# Shaping a minibinder against a cupin domain

The target is a cupin type-2 domain-containing protein from Alphaproteobacteria: MTKHSTGYVHHKAKNAIWEQGFREYFEYRDLELGNATNGGHYAQVIRAKKAFTGGTGHHAHNVPFHWTYILKGWIEFDFKGVGVTKLEAGDCQYMPEGCHHELMACSDDLEMIEMYSPGEIGDIKIPDWRK

The starting design is an 87-residue minibinder: MKITAEVIDREGSEYFEGYKVVKIVIEFENEEIIIRAFPGMWDYDTDEPIAEAKTILQDKETGLVRARKTKKISLEEYDELLKLAEQ

This is the structural model for those sequences.
């Protein structure tokens, strides 16, 4: 990757660094937006190492902008006040601040782009709204 | 080796309280380590609130990221970093 004097950044796919996430089924590839914007924004690719079901815990994010775009496979969320939503390749979603949700399942070939602003995102535990 | 620390305030909203990000830069001759530590995480394995530290190692001149690591840290560890950065 070359850092241009204008602040322009070209993150090349051949320089990708994949990091094992806290959850066994996801790996993360930082897209260097956080560093380029000094924490103003963040972007990463998330890919599945295996399919999963059974949910991941009820939470909300503490950022006003959270956006995802599905590159491959599918992923299911359960949203309070909306219900279970399945996103497939080519789909995207916007998740407002304080949106109560749970990641329910994904395919073994899932890949998606996640973006949020500001570049530090919380994972705020919430009560199970279905009970 | 030069170490600098900065505290970045993230404003709260009607939904959540604001929080502070601790940014630490450790500069070497050709490389630098950048650490960003912030609270607002939940550890579902231990069922307790925690913080997170994201670290990158990069070339100072080109910005090429050579390594990265994301680590769970305790709120106590985060508070120690915050205190140090505010001195």
């Amino acid at each position: 990757m070359t850092k241009h004097s204008t602040g322009y950044v070209h993150h090349k796919a051949k320089n990708a660094i994949w990091e094992q996430g806290f959850r066994e089924y996801f790996e993360y590839r930082d897209l260097e937006l956080g560093n380029a914007t000094n924490g103003g924004h963040y972007a990463q690719v998330i890919r599945a190492k295996k399919a999963f079901t059974g949910g991941t815990g009820h939470h909300a994010h503490n950022v006003p902008f959270h956006w995802t775009y599905i590159l491959k496979g599918w992923i299911e969320f359960d949203f309070k006040g909306v219900g279970v939503t399945k996103l497939e390749a080519g789909d995207c979603q916007y998740m407002p601040e304080g949106c109560h949700h749970e990641l329910m399942a994904c395919s073994d070939d899932l890949e998606m782009i996640e973006m949020y602003s500001p570049g530090e995102i919380g994972d705020i535990k919430i009560p199970d709204w279905r009970k | 080796m030069k170490i600098t620390a900065e505290v970045i305030d993230r404003e709260g909203s009607e939904y959540f309280e604001g929080y502070k990000v601790v940014k630490i830069v450790i500069e070497f001759e050709n490389e630098e380590i950048i650490i960003r530590a912030f609270p607002g995480m939940w550890d579902y394995d231990t069922d307790e609130p925690i913080a997170e530290a994201k670290t990158i190692l990069q070339d100072k001149e080109t910005g090429l990221v050579r390594a990265r690591k994301t680590k769970k840290i305790s709120l106590e560890e985060y508070d120690e970093l915050l205190k140090l950065a505010e001195q």

The binder lays its strands and loops across a broad site. One side includes the target's N62, E97 and a stretch from E120 to K125 that offers both charges and exposed backbone. The other takes in I17, E19, F22 and Y42, with N35 and N38 toward the middle. All structures and effects on binding here are computed, not measured.

Each round makes substitutions in the working design, the best so far, and is compared with it.

## Around the target's E120 and D123

Round 1 makes F38H, M41N and K69G, and bearing these, the binder is predicted to bind more strongly. On strand 3, H38 rests against the target's E120 as phenylalanine did. On strand 4, M41 lay against the target's G122 and D123, whereas N41 only grazes F22 and D123. Position 69 stays marginal. Polar side chains may suit this acidic surface, but the contacts show no clear gain. All three substitutions enter the working design.

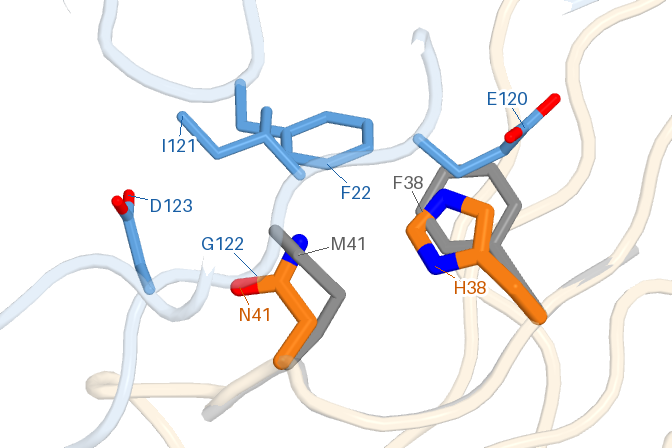
M41N and F38H near the target's F22 and E120 to D123, with old side chains gray, new ones orange and target residues blue. Only one of the repeated predictions is pictured each time, with dashes for its possible hydrogen bonds; some don't hold up in repeat predictions, and the text doesn't count them.

Round 2 tries K23T, H38I and K71N, which, per the model, probably impair recognition severely. The binder's K23, on strand 2, hydrogen-bonded to the target's N38, and the shorter threonine makes no lasting contact. I38 still meets the target's E120 and adds I121, while position 71 stays peripheral. The binder's R10, R36 and K54 also lose contacts, suggesting a wider loosening.

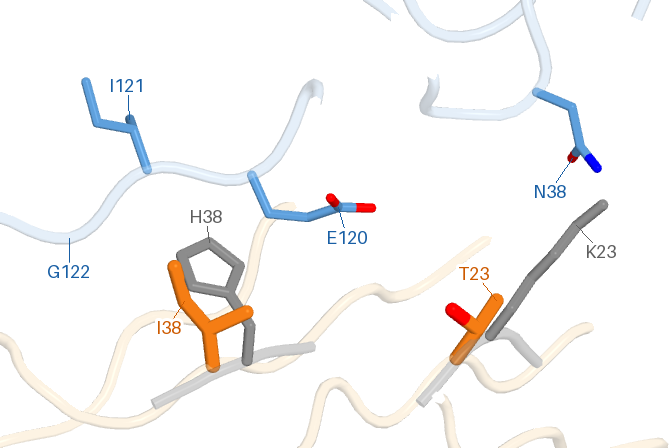
H38I and K23T with the target's N38, E120, I121 and G122.

In round 3, introducing N41E and I56V is predicted to lower binding sharply. E41 reaches the target's G122 but brings a negative charge close to D123, where repulsion is plausible. On strand 5, the smaller valine keeps little of I56's contact with the target's N35. Either could be costly.

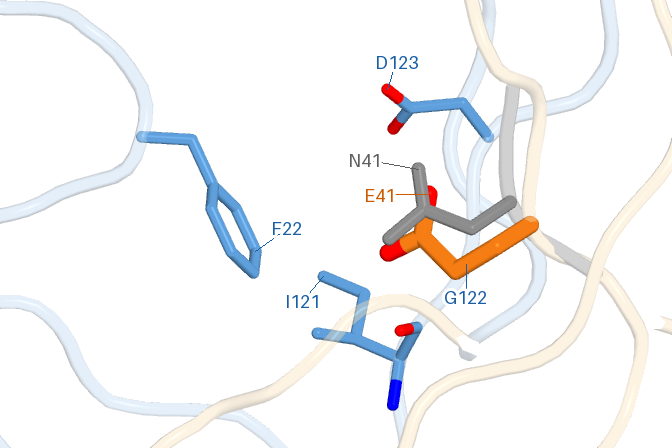
N41E beside the target's F22, G122 and D123.

## The loop at the target's E97 and the neighboring strands

Round 4 pairs Y15F with R36F, and from what the model says, they likely diminish binding greatly. The variant cannot be placed reliably on the target. Before, the binder's Y15 lay against the target's E97 and G98, and R36 hydrogen-bonded to N38. Phenylalanine cannot donate that bond, so R36F is a plausible culprit.

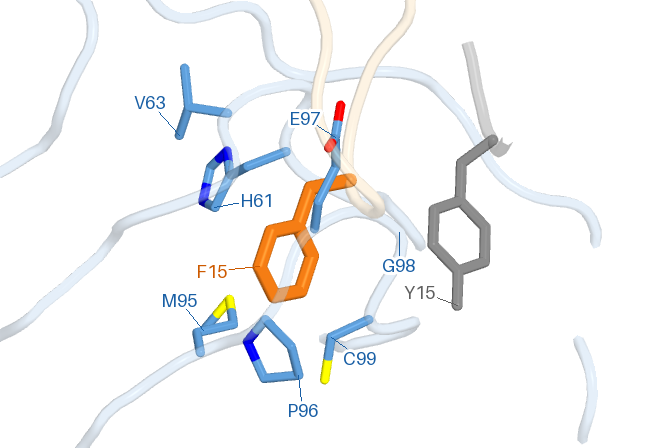
Y15F, laid onto the earlier design's pose, near the target's H61, E97 and G98.

In round 5, the screen predicts that S13A, K54P and K72D weaken binding drastically, and the docking is again uncertain. The binder's S13 had hydrogen-bonded to the target's E97, while K54 and K72 leaned on its Y42 and F22. Alanine lacks the hydroxyl, aspartate lacks lysine's reach, and proline may distort strand 5.

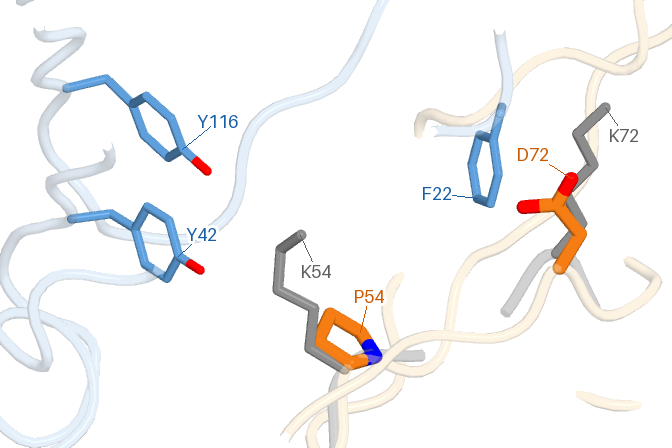
K54P and K72D, laid onto the earlier design's pose, with the target's F22, Y42 and Y116.

## Beside the target's K125

Round 6 brings N41Y, Y44P and K71T, which are expected to lower affinity. Y41 makes fuller contact with the target's F22 and D123, and position 71 still just brushes F22. In the binder's loop, however, Y44 rested on the target's K125, and proline has no stable contact. Losing the ring may outweigh anything Y41 adds.

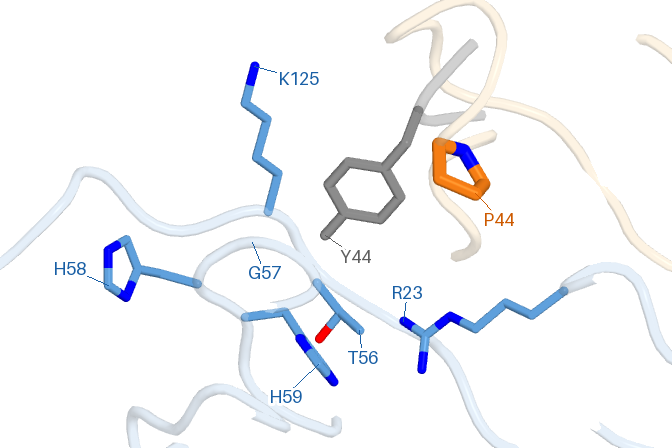
Y44P near the target's G57, H58, H59 and K125.

Round 7 makes H38N and D47F, leaving a binder predicted to bind far less strongly. N38 of the binder still touches the target's E120. F47 lies against the target's K125 but cannot form the salt bridge that D47 made. The binder's F16 and W42 gain contacts and T62 loses a backbone hydrogen bond. Extra packing may be a poor trade for the charge pair, though H38N could also contribute.

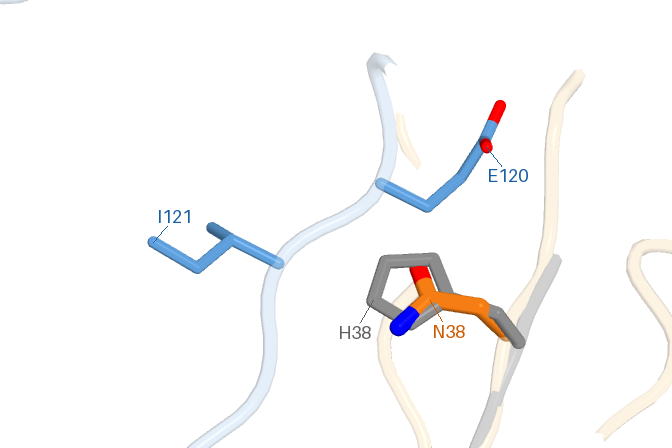
H38N beside the target's E120 and I121.

Round 8 combines H38A, Y44M and E52I, and the model suggests that recognition suffers badly. No dependable complex emerges. The binder gives up the rings that met the target's E120 and K125, while E52 had only skimmed F22. The missing rings are a reasonable suspicion, but there are no new contacts to inspect.

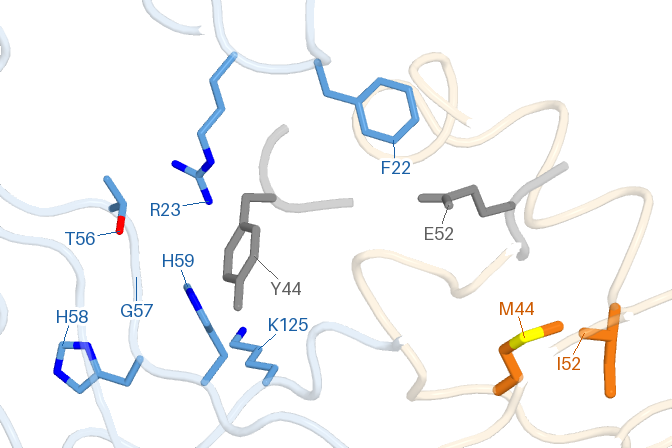
Y44M and E52I, laid onto the earlier design's pose, with the target's F22, G57 and K125.

In round 9, introducing Y15F and Y44F should leave predicted binding about the same. F15 keeps tyrosine's contacts with the target's E97 and G98, which points further toward R36F in round 4. F44 keeps the target's K125 and adds G57 and H59, while the binder's T62 loses its backbone bond to the target's K3. Neither hydroxyl seems essential, and the working design stays as it is.

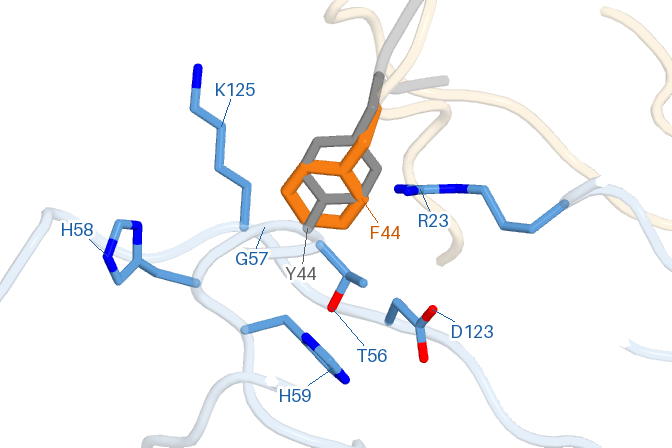
Y44F with the target's G57, H59 and K125.

Round 10 takes Y44F with E32K, a pair that likely enhances binding, according to the model. F44 spreads from the target's K125 across G57, H58 and H59, and T62 again loses its bond. The binder's position 32, on strand 3, makes no lasting contact as either residue. Its charge reversal might help at a distance from the target's acidic groups, or keeping Y15 might explain the difference from round 9. Both substitutions are carried forward.

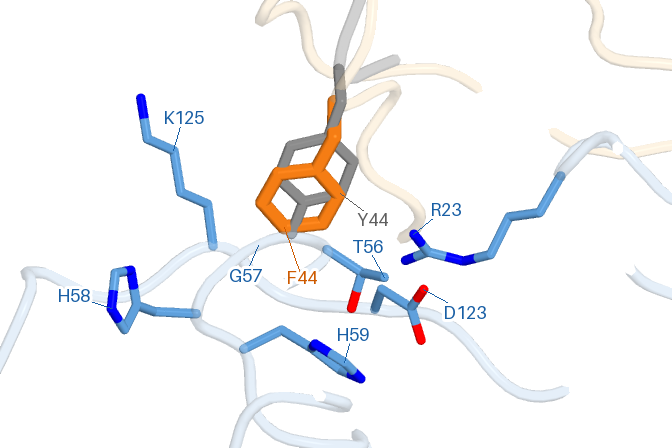
Y44F with the target's G57, H58, H59 and K125.

## Along the target's E120 and F22

In round 11, Y19S, I34S and E52H are predicted to weaken binding greatly, with no trustworthy placement. The binder's Y19, on strand 2, had hydrogen-bonded to the backbone of the target's E120, a reach serine lacks. E52 had lain against the target's F22. I34 hardly met the target, so its replacement may matter more to the binder's fold.

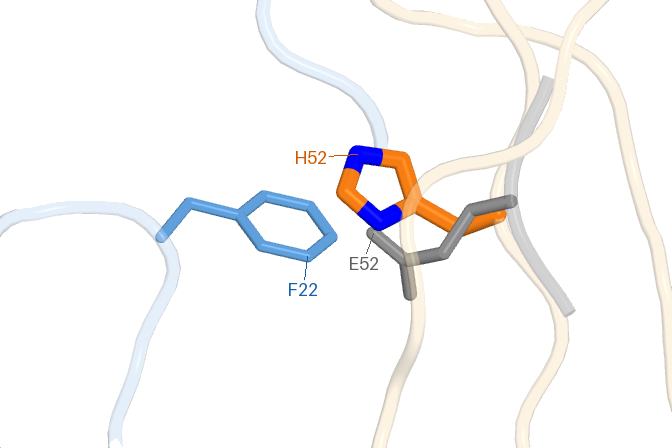
E52H, laid onto the earlier design's pose, beside the target's F22.

Round 12 tests K32R, V65I and K72V, which are expected to cut affinity steeply. The binder's position 32 remains out of contact, and I65 meets the target's E32 as valine did. But V72, on strand 6, loses lysine's contact with the target's F22. The binder's Q58 and R68 also let go of the target's N35 and I17, so this whole flank may sit less well.

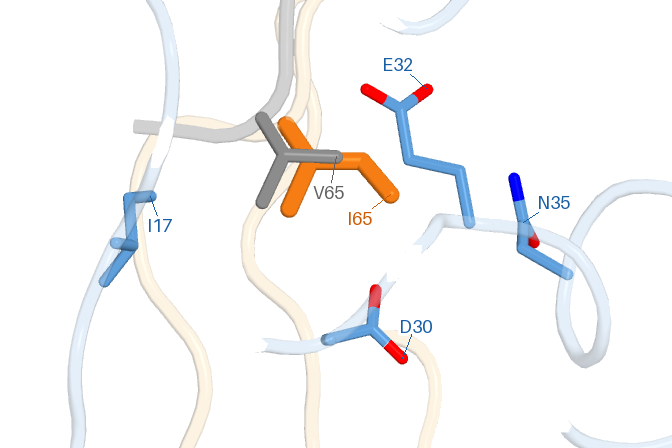
V65I among the target's I17, D30, E32 and N35.

## Aromatic residues along the target's E120 to K125

Round 13 makes Y19F and W42Y, and the binder is predicted to bind with roughly unchanged strength. F19 trades the hydrogen bond for packing against the target's E120. The binder's R10, on strand 1, moves its hydrogen bonding from the backbone of the target's G39 to those of N62 and E120. The binder's new Y42 still touches the target's K125 but loses W42's backbone bond to D123. Neither substitution is kept.

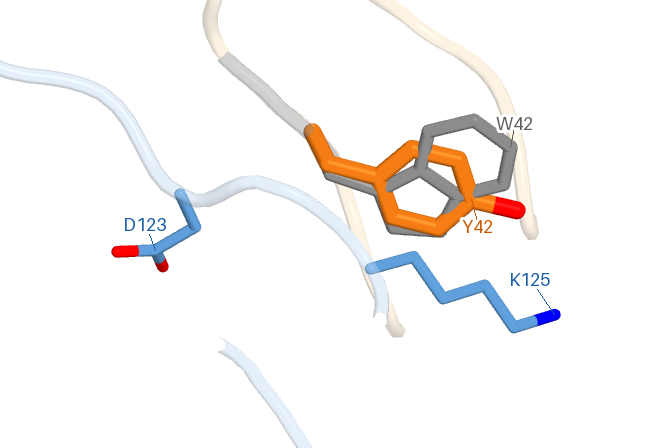
W42Y beside the target's D123 and K125.

Round 14 pairs W42Y with R66L, which, per the model, probably impairs recognition. The binder's Y42 now hydrogen-bonds to the target's K125, yet the backbone bond to D123 is missing again. Position 66 only grazes the target's I17 either way. Tryptophan may hold strand 4 against the target better, although removing arginine's charge could matter too.

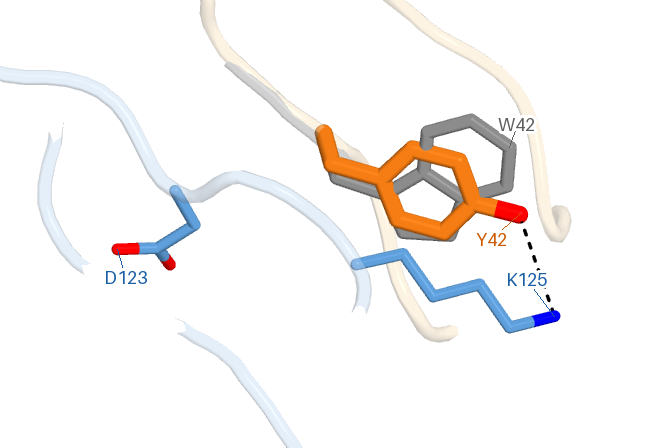
W42Y with the target's D123 and K125.

In round 15, introducing F16M and Y19E is predicted to lower binding heavily, and the pose becomes unreliable. The binder's F16 had nestled among the target's N62, E97 and I124, a space that flexible methionine may fill poorly. Glutamate at the binder's position 19 would put a negative charge near the target's E120.

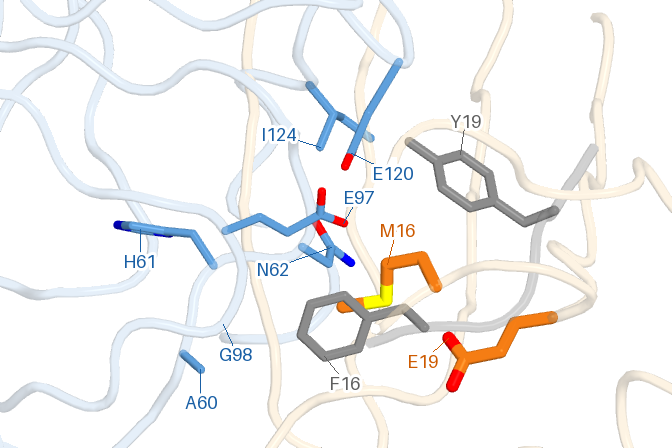
F16M and Y19E with the target's N62, E97, E120 and I124.

Round 16 combines Y19F, P49N and K71R, which the model says likely enhance binding. F19 again lies against the target's E120, and the binder's R10 again switches to the N62 and E120 backbones, here giving up its salt bridge with E120. That switch accompanies Y19F both times, but round 13 showed no net gain. N49 makes no stable contact and R71 hardly any, so the credit remains unclear. All three join the working design.

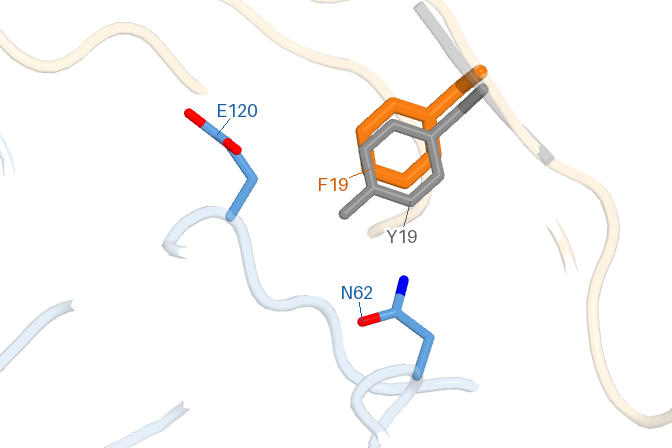
Y19F with the target's N62 and E120.

## Strand 6 and the binder's loops

In round 17, the screen predicts weaker binding for I34D and R68H. The binder's R68 formed a salt bridge with the target's E19 and a hydrogen bond with its Y42. H68 loses both, bonding instead to backbone at I17, Y28 and D30. The binder's T70 also loses its hydrogen bonds to the target's E19. The new contacts may not make up for these, and aspartate at the marginal position 34 could strain the fold.

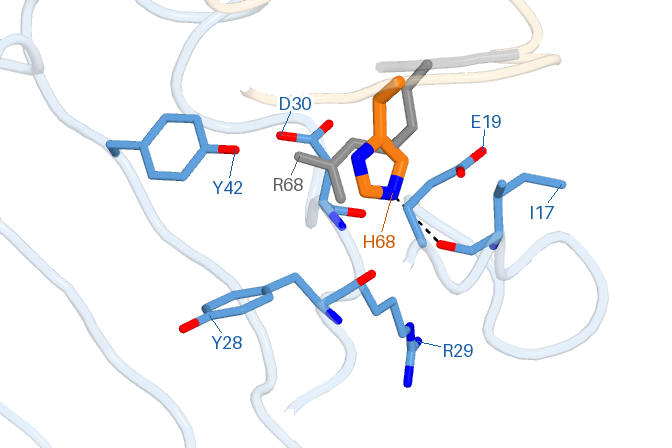
R68H among the target's I17, E19, Y28, D30 and Y42.

Round 18 makes G40L and K72P, which are expected to reduce affinity greatly. The binder's G40 backbone hydrogen-bonded to the target's N62, whereas L40 makes only glancing contacts, and N41 slips off the target's G122. P72 still touches the target's F22. The loop may need glycine's compactness, and proline may disturb strand 6.

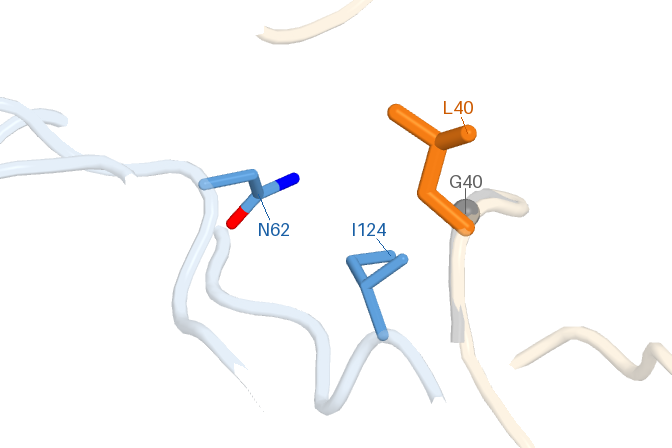
G40L near the target's N62 and I124.

Round 19 makes F19Y, F44V and E61D, giving a binder predicted to bind less strongly. Y19 regains its bond to the backbone of the target's E120, and the binder's R10 returns to its earlier partners. V44 only skims the target's G57, where phenylalanine made firm contact, and D61 loses a faint touch on the target's K3. Both the missing ring and the reversal at 19 could contribute.

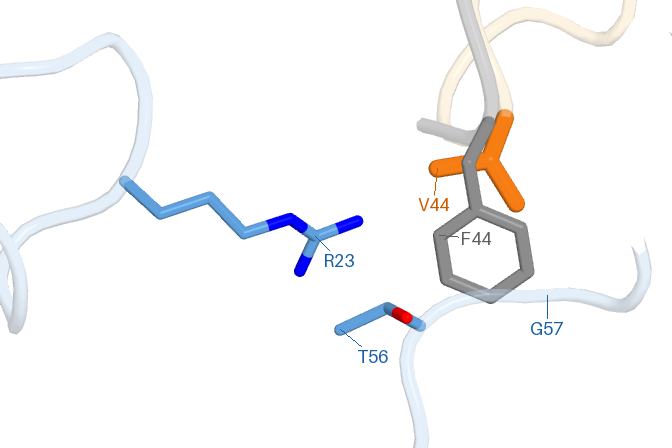
F44V near the target's R23, T56 and G57.

## What this target wants

The best design comes from round 16 and carries Y19F, E32K, F38H, M41N, Y44F, P49N, K69G and K71R. It is predicted to bind far better than the start, with a confidently modelled interface.

Its sequence is: MKITAEVIDREGSEYFEGFKVVKIVIEFENEKIIIRAHPGNWDFDTDENIAEAKTILQDKETGLVRARGTRKISLEEYDELLKLAEQ

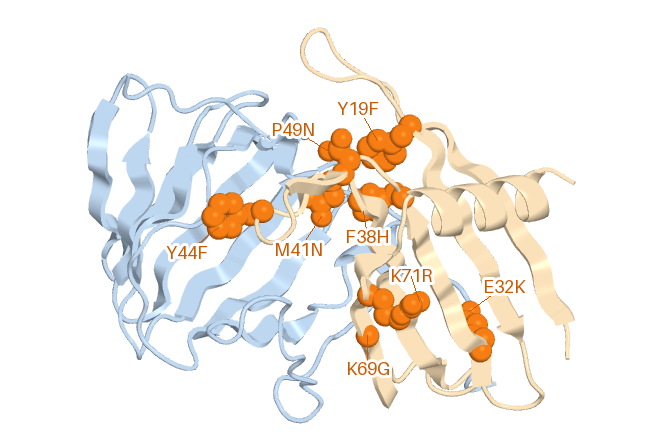
The final complex, with the target pale blue, the binder pale orange and side chains that differ from the start as orange spheres.

Because substitutions came in groups, the lessons are patterns rather than isolated effects. The predictions favor binder rings at 19 and 38 against the target's E120, with R10, K23 and R36 supplying long hydrogen-bond donors around that residue and N38. They favor aromatics at binder positions 15 and 16 beside the target's E97, and at 44 beside its G57.

Along the target's N62 and G122 to K125, the preferred binder has a compact G40, a neutral N41, W42 for backbone pairing and an acidic D47 opposite the lysine. On the other flank, it keeps R68 and T70 to hold the target's E19, and long side chains at 54 and 72 against the target's Y42 and F22.

The predictions argue against acids at binder positions 19 and 41, shrinking the rings at 19, 38 and 44, new prolines at the interface, and trading charged hydrogen-bonding groups for hydrophobic bulk.